# Editing an antibody against a TumE family protein

The target is a TumE family protein from a toxin-antitoxin system of Thiothrix lacustris, or possibly one domain of it.

Target sequence: MAYNTMMKAKKLLDSKHAFDDGAIQQLVIWDLPKPVFGSQHHYKYSLYYGKNGERIVGYDNERGKGDHKHIHGQEYPYTFSGLDVLVRDFLDDVKRVKHER

The site spans a strand surface, including K10 to S15, H17, L27, I29, D31 and Y43, and a helical surface carrying L83, D84, V87, R88 and L91. It mixes greasy side chains with charges of both signs.

The binder is an antibody Fv, starting from: VH: EVQLVESGGGLVQPGRSLRLSCAASGFTFSSYNMHWARQVPGKGLEWVSGISYDGSTIEYADSVKGRFAMSRDNAKNSLYLEMNSLRTEDTALYYCAKDPNENSDDLPSHFDVWGQGTTVTVSS VL: DIQMTQSPSSLSASVGDRVTITCRASQSIYIKLSWYQQKPGKAPKLLINSALIPESGVPPWFSGSGSGTDFTLTISSLQPEDFATYYCQQDYDLPLTFGQGTKVEIK

Computed backbone of the complex, before any changes:
Amino acid sequence: MAYNTMMKAKKLLDSKHAFDDGAIQQLVIWDLPKPVFGSQHHYKYSLYYGKNGERIVGYDNERGKGDHKHIHGQEYPYTFSGLDVLVRDFLDDVKRVKHER
Amino acid sequence: EVQLVESGGGLVQPGRSLRLSCAASGFTFSSYNMHWARQVPGKGLEWVSGISYDGSTIEYADSVKGRFAMSRDNAKNSLYLEMNSLRTEDTALYYCAKDPNENSDDLPSHFDVWGQGTTVTVSS
Amino acid sequence: DIQMTQSPSSLSASVGDRVTITCRASQSIYIKLSWYQQKPGKAPKLLINSALIPESGVPPWFSGSGSGTDFTLTISSLQPEDFATYYCQQDYDLPLTFGQGTKVEIK
Repeated sequence: MAYNTMMKAKKLLDSKHAFDDGAIQQLVIWDLPKPVFGSQHHYKYSLYYGKNGERIVGYDNERGKGDHKHIHGQEYPYTFSGLDVLVRDFLDDVKRVKHER
Repeated sequence: EVQLVESGGGLVQPGRSLRLSCAASGFTFSSYNMHWARQVPGKGLEWVSGISYDGSTIEYADSVKGRFAMSRDNAKNSLYLEMNSLRTEDTALYYCAKDPNENSDDLPSHFDVWGQGTTVTVSS
Repeated sequence: DIQMTQSPSSLSASVGDRVTITCRASQSIYIKLSWYQQKPGKAPKLLINSALIPESGVPPWFSGSGSGTDFTLTISSLQPEDFATYYCQQDYDLPLTFGQGTKVEIK
């Protein structure tokens, strides 16, 4: 009898990059067996770009708050439209904030 | 500098054995899952086998299962592939390849570093 | 096993051309797809991981897109050093499988 493998969370992305200026970019995405509370999908994610312990860009759907993003400490709702769109939107925001300073 | 250097290839007859080695340097070898892949000249790439960072999980492609044995020696920063009962279809350039993720519990991965390969020719 | 089918098998292009290479998986692999470049006599070099994340040092004219079963590598302005063979690879499940390759040649 197979163990509960089909019900187990699967890690789809686990990426960390440290930049020369001390910034950290970290992307974690899980495919969960059940829908994430507050989202209409079953992916749990935490995409982070920050420096000196300060989050500059963040995308997450943790703590039952649904899909949302953070830019310079301000929180906005986010509409999830697929994994590739999610990662692209995050990377575009990181590129934008890096060009600001 | 992260480097992987394969050795131990050669020309052998069908049914014989070879042992490939891969010497790793420039990173904490014991923290990364490692793989063997191969490439037939003029053909594509084929995954051969993978081993977890602590050696607790080893998986093989069906075409080599039961004939090849993969191992690692974390004290020597070395990866090995023991190839037994070699067949002509095992003729290829063999690469060792590194999972980029530290201490990953998931063996499936892409590869951020490849060696230059060592050639195995199985011919009568 | 998850089959990866690349298209085209080869192409000829000029410096400055926009080149697109596609990769199709026989089942959904979400975004667990990588692109490699291989020049004659050299090991494969990772360009793109997770469908769209460029590796450090990869030129900005390389980009990846797609999810599920259909993926694209785009070279927006082909350079002399970009003539090579390109492979996609899925890492969703074992056995790990590669596309058959796309050779990009000078016209």

Binder residues always carry VH or VL, and all others belong to the target. Numbering runs sequentially along each chain, not by an antibody scheme. Each mutant is made from, and compared with, the best design so far, called the parent sequence. All structures and binding effects here are model predictions, not experimental findings.

## The loops facing the strands and helix

The first mutant is VH N101->Y / VL I31->Y / VL L52->D. In the parent sequence, VH N101 grazes D14, VL I31 packs against L83 and D84, and VL L52 against D84 and V87. The mutant scores far below the parent sequence. The model cannot place it with confidence, so its contacts offer no explanation, though an aspartate near D84 could be repelled.

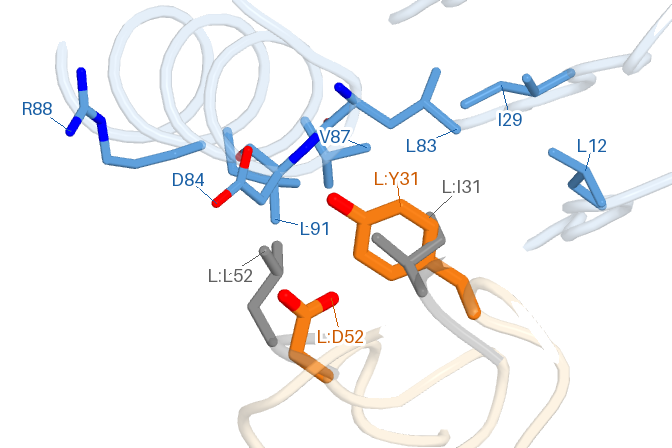
VL I31->Y / VL L52->D near L83, D84 and V87, with old side chains gray, new ones orange and target residues blue. Here and below, any dashes link polar atoms that lie close in one sampled model; some don't hold up in repeat predictions, and the text doesn't count them.

Next comes VL S50->G / VL I53->T / VL Y92->R. VL S50 brushes L13, VL I53 rests on L13 and V87, and VL Y92 packs on K10 while hydrogen bonding to it through its own backbone. Predicted affinity falls sharply. The antibody docks differently, with VL G50 just reaching H17, VL T53 on F19 and VL R92 lacking a stable partner. Giving up hydrophobic surface and the K10 contact together may unseat it.

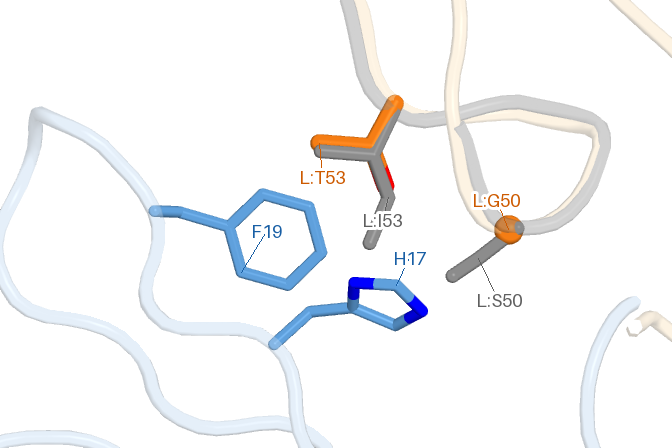
VL I53->T / VL S50->G with H17 and F19, the old binder overlaid on the new pose.

VL Y30->F / VL I53->V / VL S56->R changes a tyrosine that lies against L12, Y43 and L83 and hydrogen bonds to D31, the isoleucine on L13 and V87, and a serine grazing H17. This mutant is much less likely to bind, by the model. No reliable pose emerges. Phenylalanine lacks the hydroxyl for D31 and valine has less reach, but neither can be singled out.

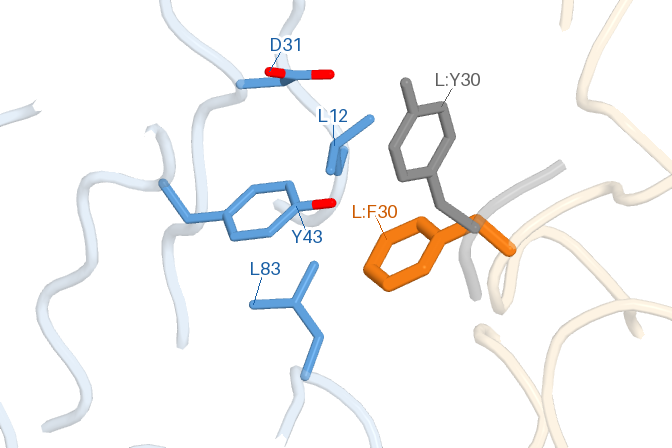
VL Y30->F beside L12, D31, Y43 and L83.

In VH N101->H / VL K32->R / VL I53->L, the outgoing asparagine skims D14, the lysine packs on L12 and hydrogen bonds to its backbone, and the isoleucine covers L13 and V87. Predicted affinity increases, and this mutant becomes the parent sequence. VH H101 packs on D14 and bonds to its backbone, while VL R32 stays against L12 and bonds to the backbone of K11. VL L53 trades V87 for L27 and L91, keeping L13, which VL I31 now also touches. Leucine branches farther from its backbone than isoleucine and may fit this hydrophobic patch better, although the credit belongs to the edits as a group.

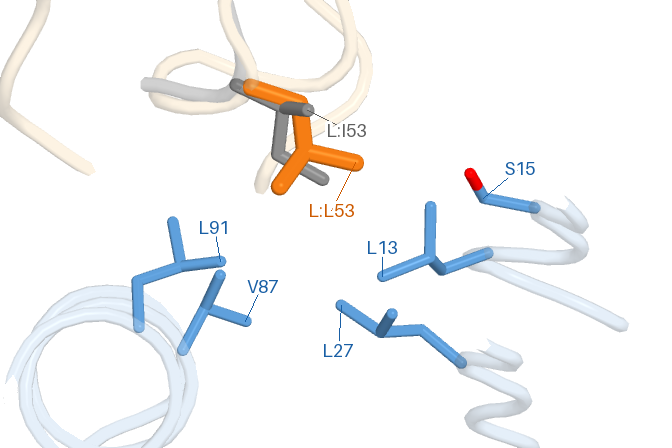
VL I53->L among L13, L27, V87 and L91.

## The H17 edge and the surface around L12

VL S56->N alone replaces the serine that lightly touches H17. Predicted affinity is essentially unchanged, and the serine stays. Asparagine does pack on H17, but a contact at this edge seems to be worth little.

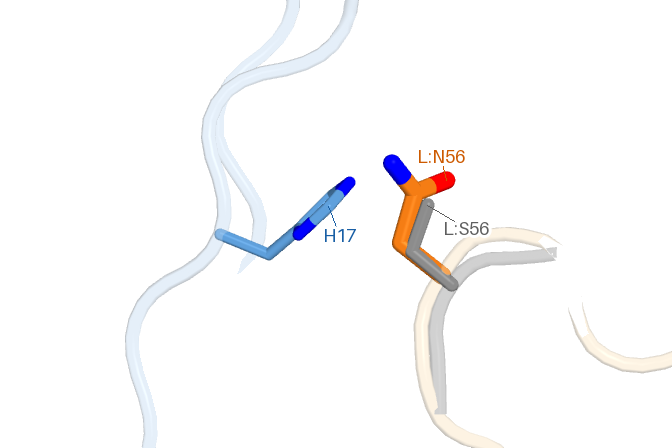
VL S56->N next to H17.

VL Y30->F / VL I31->V / VL L52->F alters the tyrosine bonded to D31, the isoleucine on L13 and L83, and the leucine on D84 and V87. The set is predicted to impair binding severely. The pose shifts: VL F30 lies on L12, L13, I29 and L83 with no bond to D31, VL V31 keeps only L13, and VL F52 meets V87 and L91. VL D93 gains a salt bridge to K10, but VL L53 loses its hydrophobic contacts, which probably costs more than the new ones repay.

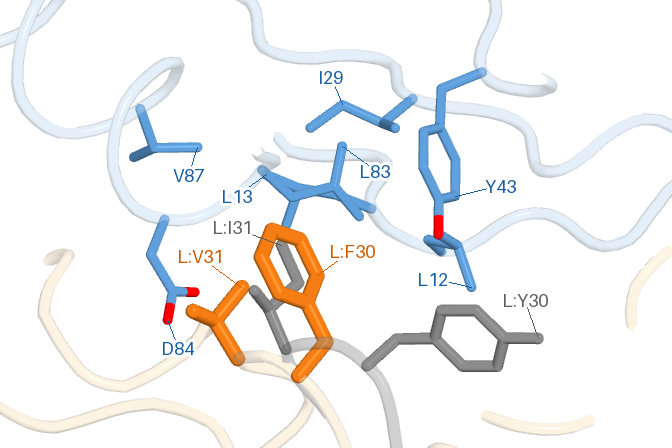
VL Y30->F / VL I31->V near L12, L13, I29 and L83.

The single edit VL Y30->K replaces the ring that packs on L12, Y43 and L83 and bonds to D31. The mutant scores above the parent sequence and takes its place. The lysine's carbon chain still lies on L12 and L83, while its amine forms a salt bridge with D31 and a hydrogen bond with Y43. VL R32 also gains a bond to the L12 backbone. A greasy stem with a positive tip appears well suited to a hydrophobic surface that ends in an acid.

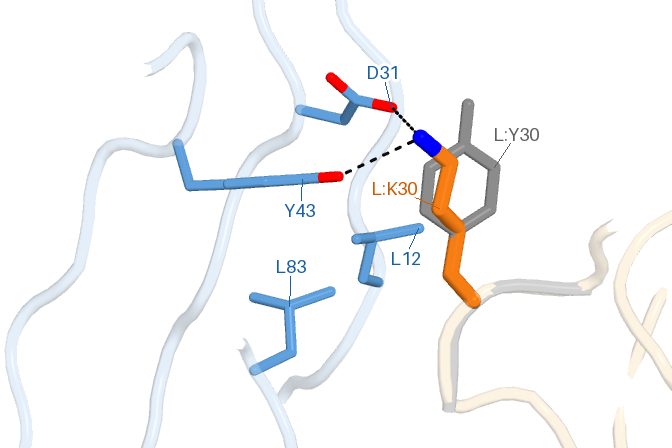
VL Y30->K with L12, D31, Y43 and L83.

VL I31->E / VL S50->F / VL Y92->N replaces the isoleucine on L13 and L83, the serine brushing L13 and the tyrosine holding K10. Predicted affinity decreases greatly. VL E31 brings negative charge close to D84, VL N92 hardly reaches K10, and VL R32 ends up near that like-charged lysine. VL F50 packs on L12, L13, I29 and L83, but VL K30 loses L12 and Y43, and VH H101 loses its hydrogen bond. Repulsion and crowding may both contribute.

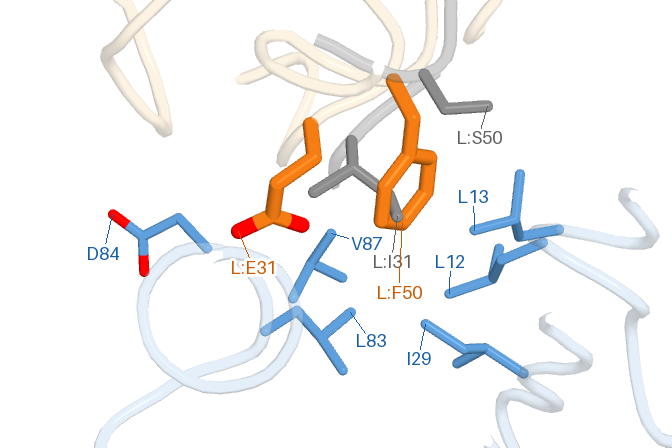
VL I31->E / VL S50->F near L12, L13, I29, L83 and D84.

## CDR-L1, CDR-L2 and CDR-H3 across the site

VL K30->N / VL L52->E / VL L53->V edits the lysine paired with D31, the leucine on D84 and V87, and the leucine on L13, L27 and L91. By the model, this mutant is far less likely to bind. It finds no dependable pose, so any reason is a guess from chemistry: asparagine cannot form the salt bridge, glutamate may repel D84, and valine is shorter than leucine.

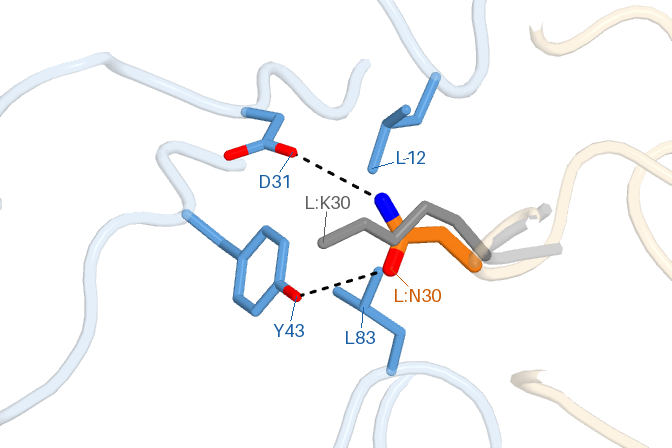
VL K30->N beside L12, D31, Y43 and L83.

In VH D106->W / VL K30->Y / VL R32->A, the aspartate skims K11, the lysine holds D31 and Y43, and the arginine packs on L12 and bonds to the K11 and L12 backbone. The mutant scores far below the parent sequence. Again the model settles on no trustworthy arrangement. Removing both positive side chains from CDR-L1 is a plausible cause, although the bulky tryptophan may also interfere.

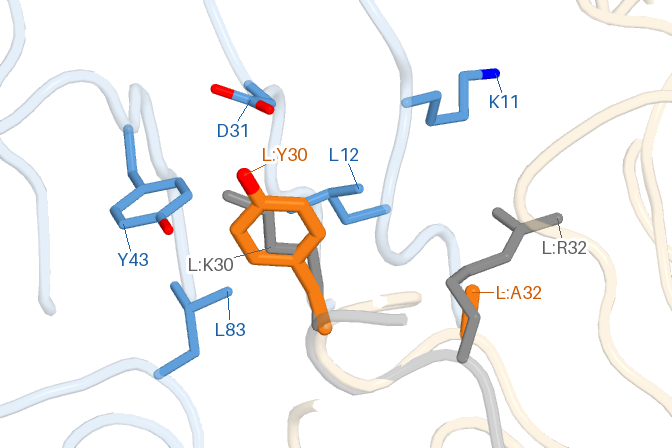
VL K30->Y / VL R32->A with K11, L12, D31, Y43 and L83.

VL L53->A changes only the leucine lying on L13, L27 and L91. Predicted affinity falls steeply. Alanine just grazes L13 and L27, and its neighbours rearrange. VL S50 moves onto L13 and VL I31 swaps L13 for L12, while VL K30 loses L83 and VL R32 drops its L12 bond and nears K10. The leucine evidently fills the patch and may steady the surrounding loops too.

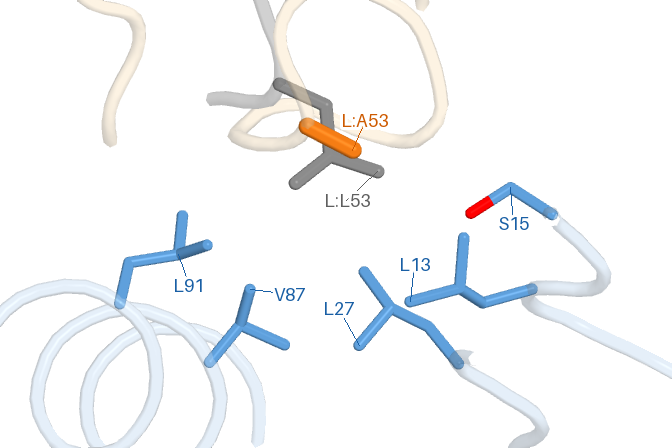
VL L53->A among L13, L27, V87 and L91.

VH H101->N / VL I29->V / VL K30->Y replaces the histidine bonded to D14, an isoleucine with no lasting target contact, and the lysine paired with D31. Predicted affinity decreases. VH N101 only brushes D14, VL V29 remains out of contact, and VL Y30 packs on L12, Y43 and L83 without bonding to D31. VL R32 also loses its L12 bond. The lost polar contacts probably explain the decline, consistent with the earlier single edit at VL position 30.

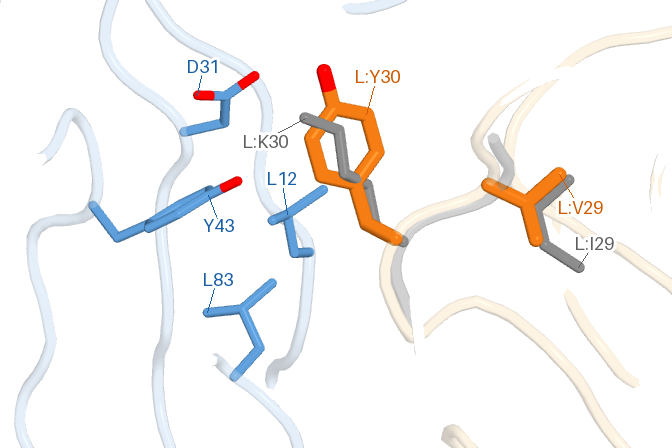
VL K30->Y / VL I29->V with L12, D31, Y43 and L83.

## CDR-L2 and CDR-L3 along the strand and helix

VL S50->I enlarges the serine that grazes L13. This edit is predicted to impair binding greatly. Isoleucine packs on L13 and VL Y92 gains L12, but VL L53 is parted from L13 and VL K30 from L83. The branched side chain seems to compete for surface that its neighbours use better. Phenylalanine here, among other edits, also came with lost contacts nearby.

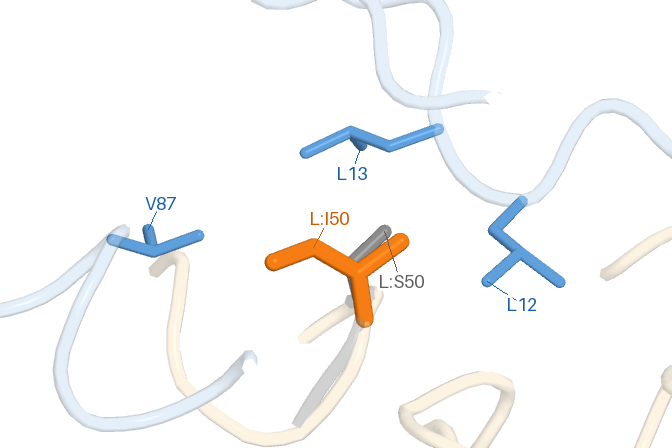
VL S50->I near L12, L13 and V87.

VL I31->V / VL L52->E / VL S56->R changes the residues on L13 and L83, on D84 and V87, and beside H17, respectively. The mutant scores far below the parent sequence. VL E52 forms a salt bridge with R88 but sits close to D84, and VL V31 keeps only L83. VL R56 packs on H17, bonds to the A18 backbone and pairs with D20. Meanwhile VL K30 loses L83, VL R32 its L12 bond and VL S67 its bond to D84. New salt bridges at the margins apparently cannot offset a disturbed centre.

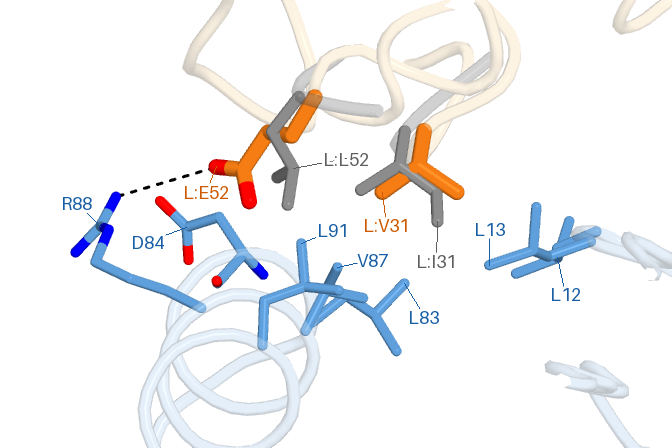
VL L52->E / VL I31->V near L13, L83, D84, V87 and R88.

VL S56->A takes the hydroxyl off the serine beside H17. The mutant scores about level with the parent sequence, which is retained. Alanine grazes H17 as serine did, and the loss of the VL R32 bond to L12 has no evident cost. As with asparagine, the position seems tolerant.

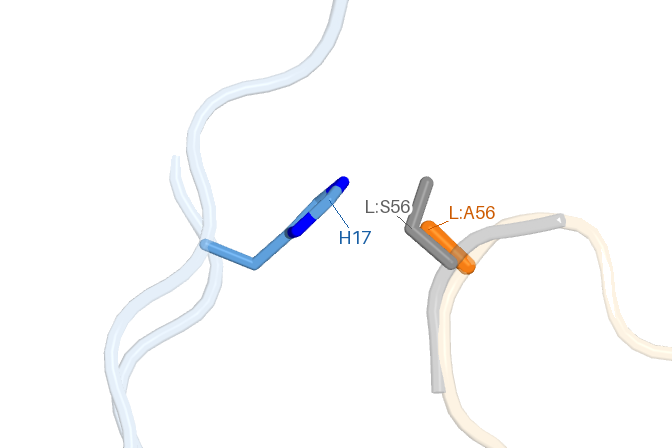
VL S56->A next to H17.

VL Y92->V replaces the tyrosine that packs on K10 and bonds to it through the backbone. Predicted affinity falls. Valine keeps no stable target contact, while VL K30 loses L83, VL L52 loses V87 and VL R32 its L12 bond. Valine has the same backbone groups, so the ring probably helps hold the loop where that hydrogen bond can form.

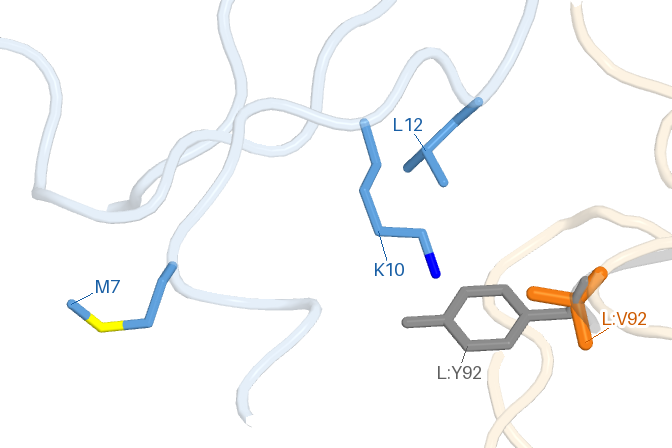
VL Y92->V near M7, K10 and L12.

VL L52->E, on its own, replaces the leucine on D84 and V87. The mutant is less likely to bind, by the model. Glutamate still packs on both residues and adds a hydrogen bond to the R88 backbone, so the contacts alone do not explain the decline. Placing a carboxylate beside D84 and the greasy V87 may be the cost.

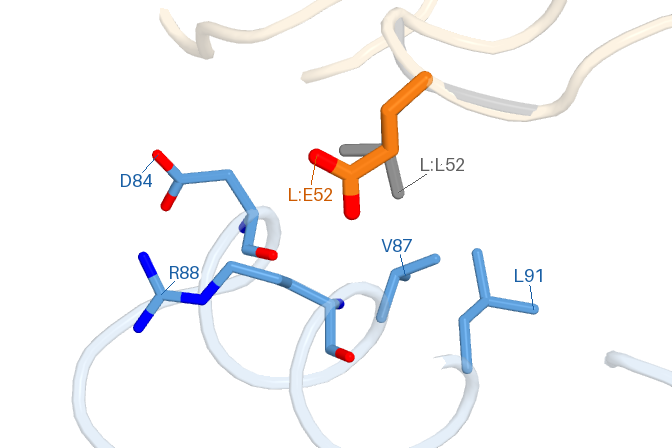
VL L52->E with D84, V87, R88 and L91.

## What this target wants from a binder

The best design carries VH N101->H / VL Y30->K / VL K32->R / VL I53->L. It scores far above the starting antibody, and its interface is modelled with confidence.

Final sequence: VH: EVQLVESGGGLVQPGRSLRLSCAASGFTFSSYNMHWARQVPGKGLEWVSGISYDGSTIEYADSVKGRFAMSRDNAKNSLYLEMNSLRTEDTALYYCAKDPHENSDDLPSHFDVWGQGTTVTVSS VL: DIQMTQSPSSLSASVGDRVTITCRASQSIKIRLSWYQQKPGKAPKLLINSALLPESGVPPWFSGSGSGTDFTLTISSLQPEDFATYYCQQDYDLPLTFGQGTKVEIK

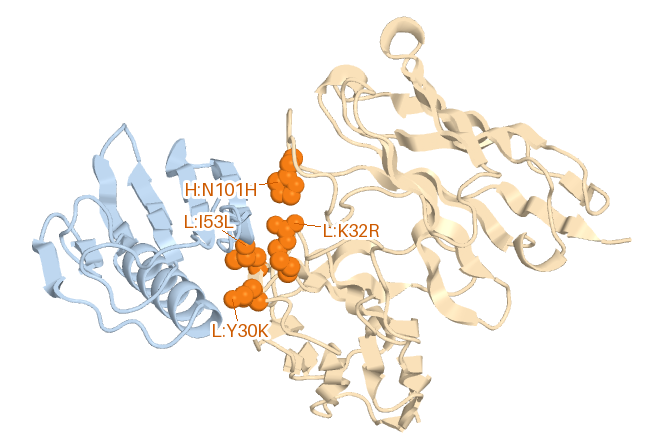
The final complex, with the target pale blue, the binder pale orange and side chains that differ from the start as orange spheres.

The predictions favor an interface carried mainly by VL. Single edits support lysine at VL 30 to reach D31 and Y43 across L12 and L83, leucine at VL 53 to cover L13, L27 and L91, leucine at VL 52 against the helix, and tyrosine at VL 92 on K10. VL R32 and VH H101 supply hydrogen bonds to the target's strand backbone and VL I31 adds hydrophobic packing, though their individual worth is untested. In the framework, VL S67 bonds to D84 and the VL G64 backbone to R88.

The predictions also favor keeping serine at VL 50, while VL 56 accepts serine, asparagine or alanine. They argue against acids near D84, against shrinking VL 53 or VL 92, and against added bulk that wins a contact by displacing its neighbours.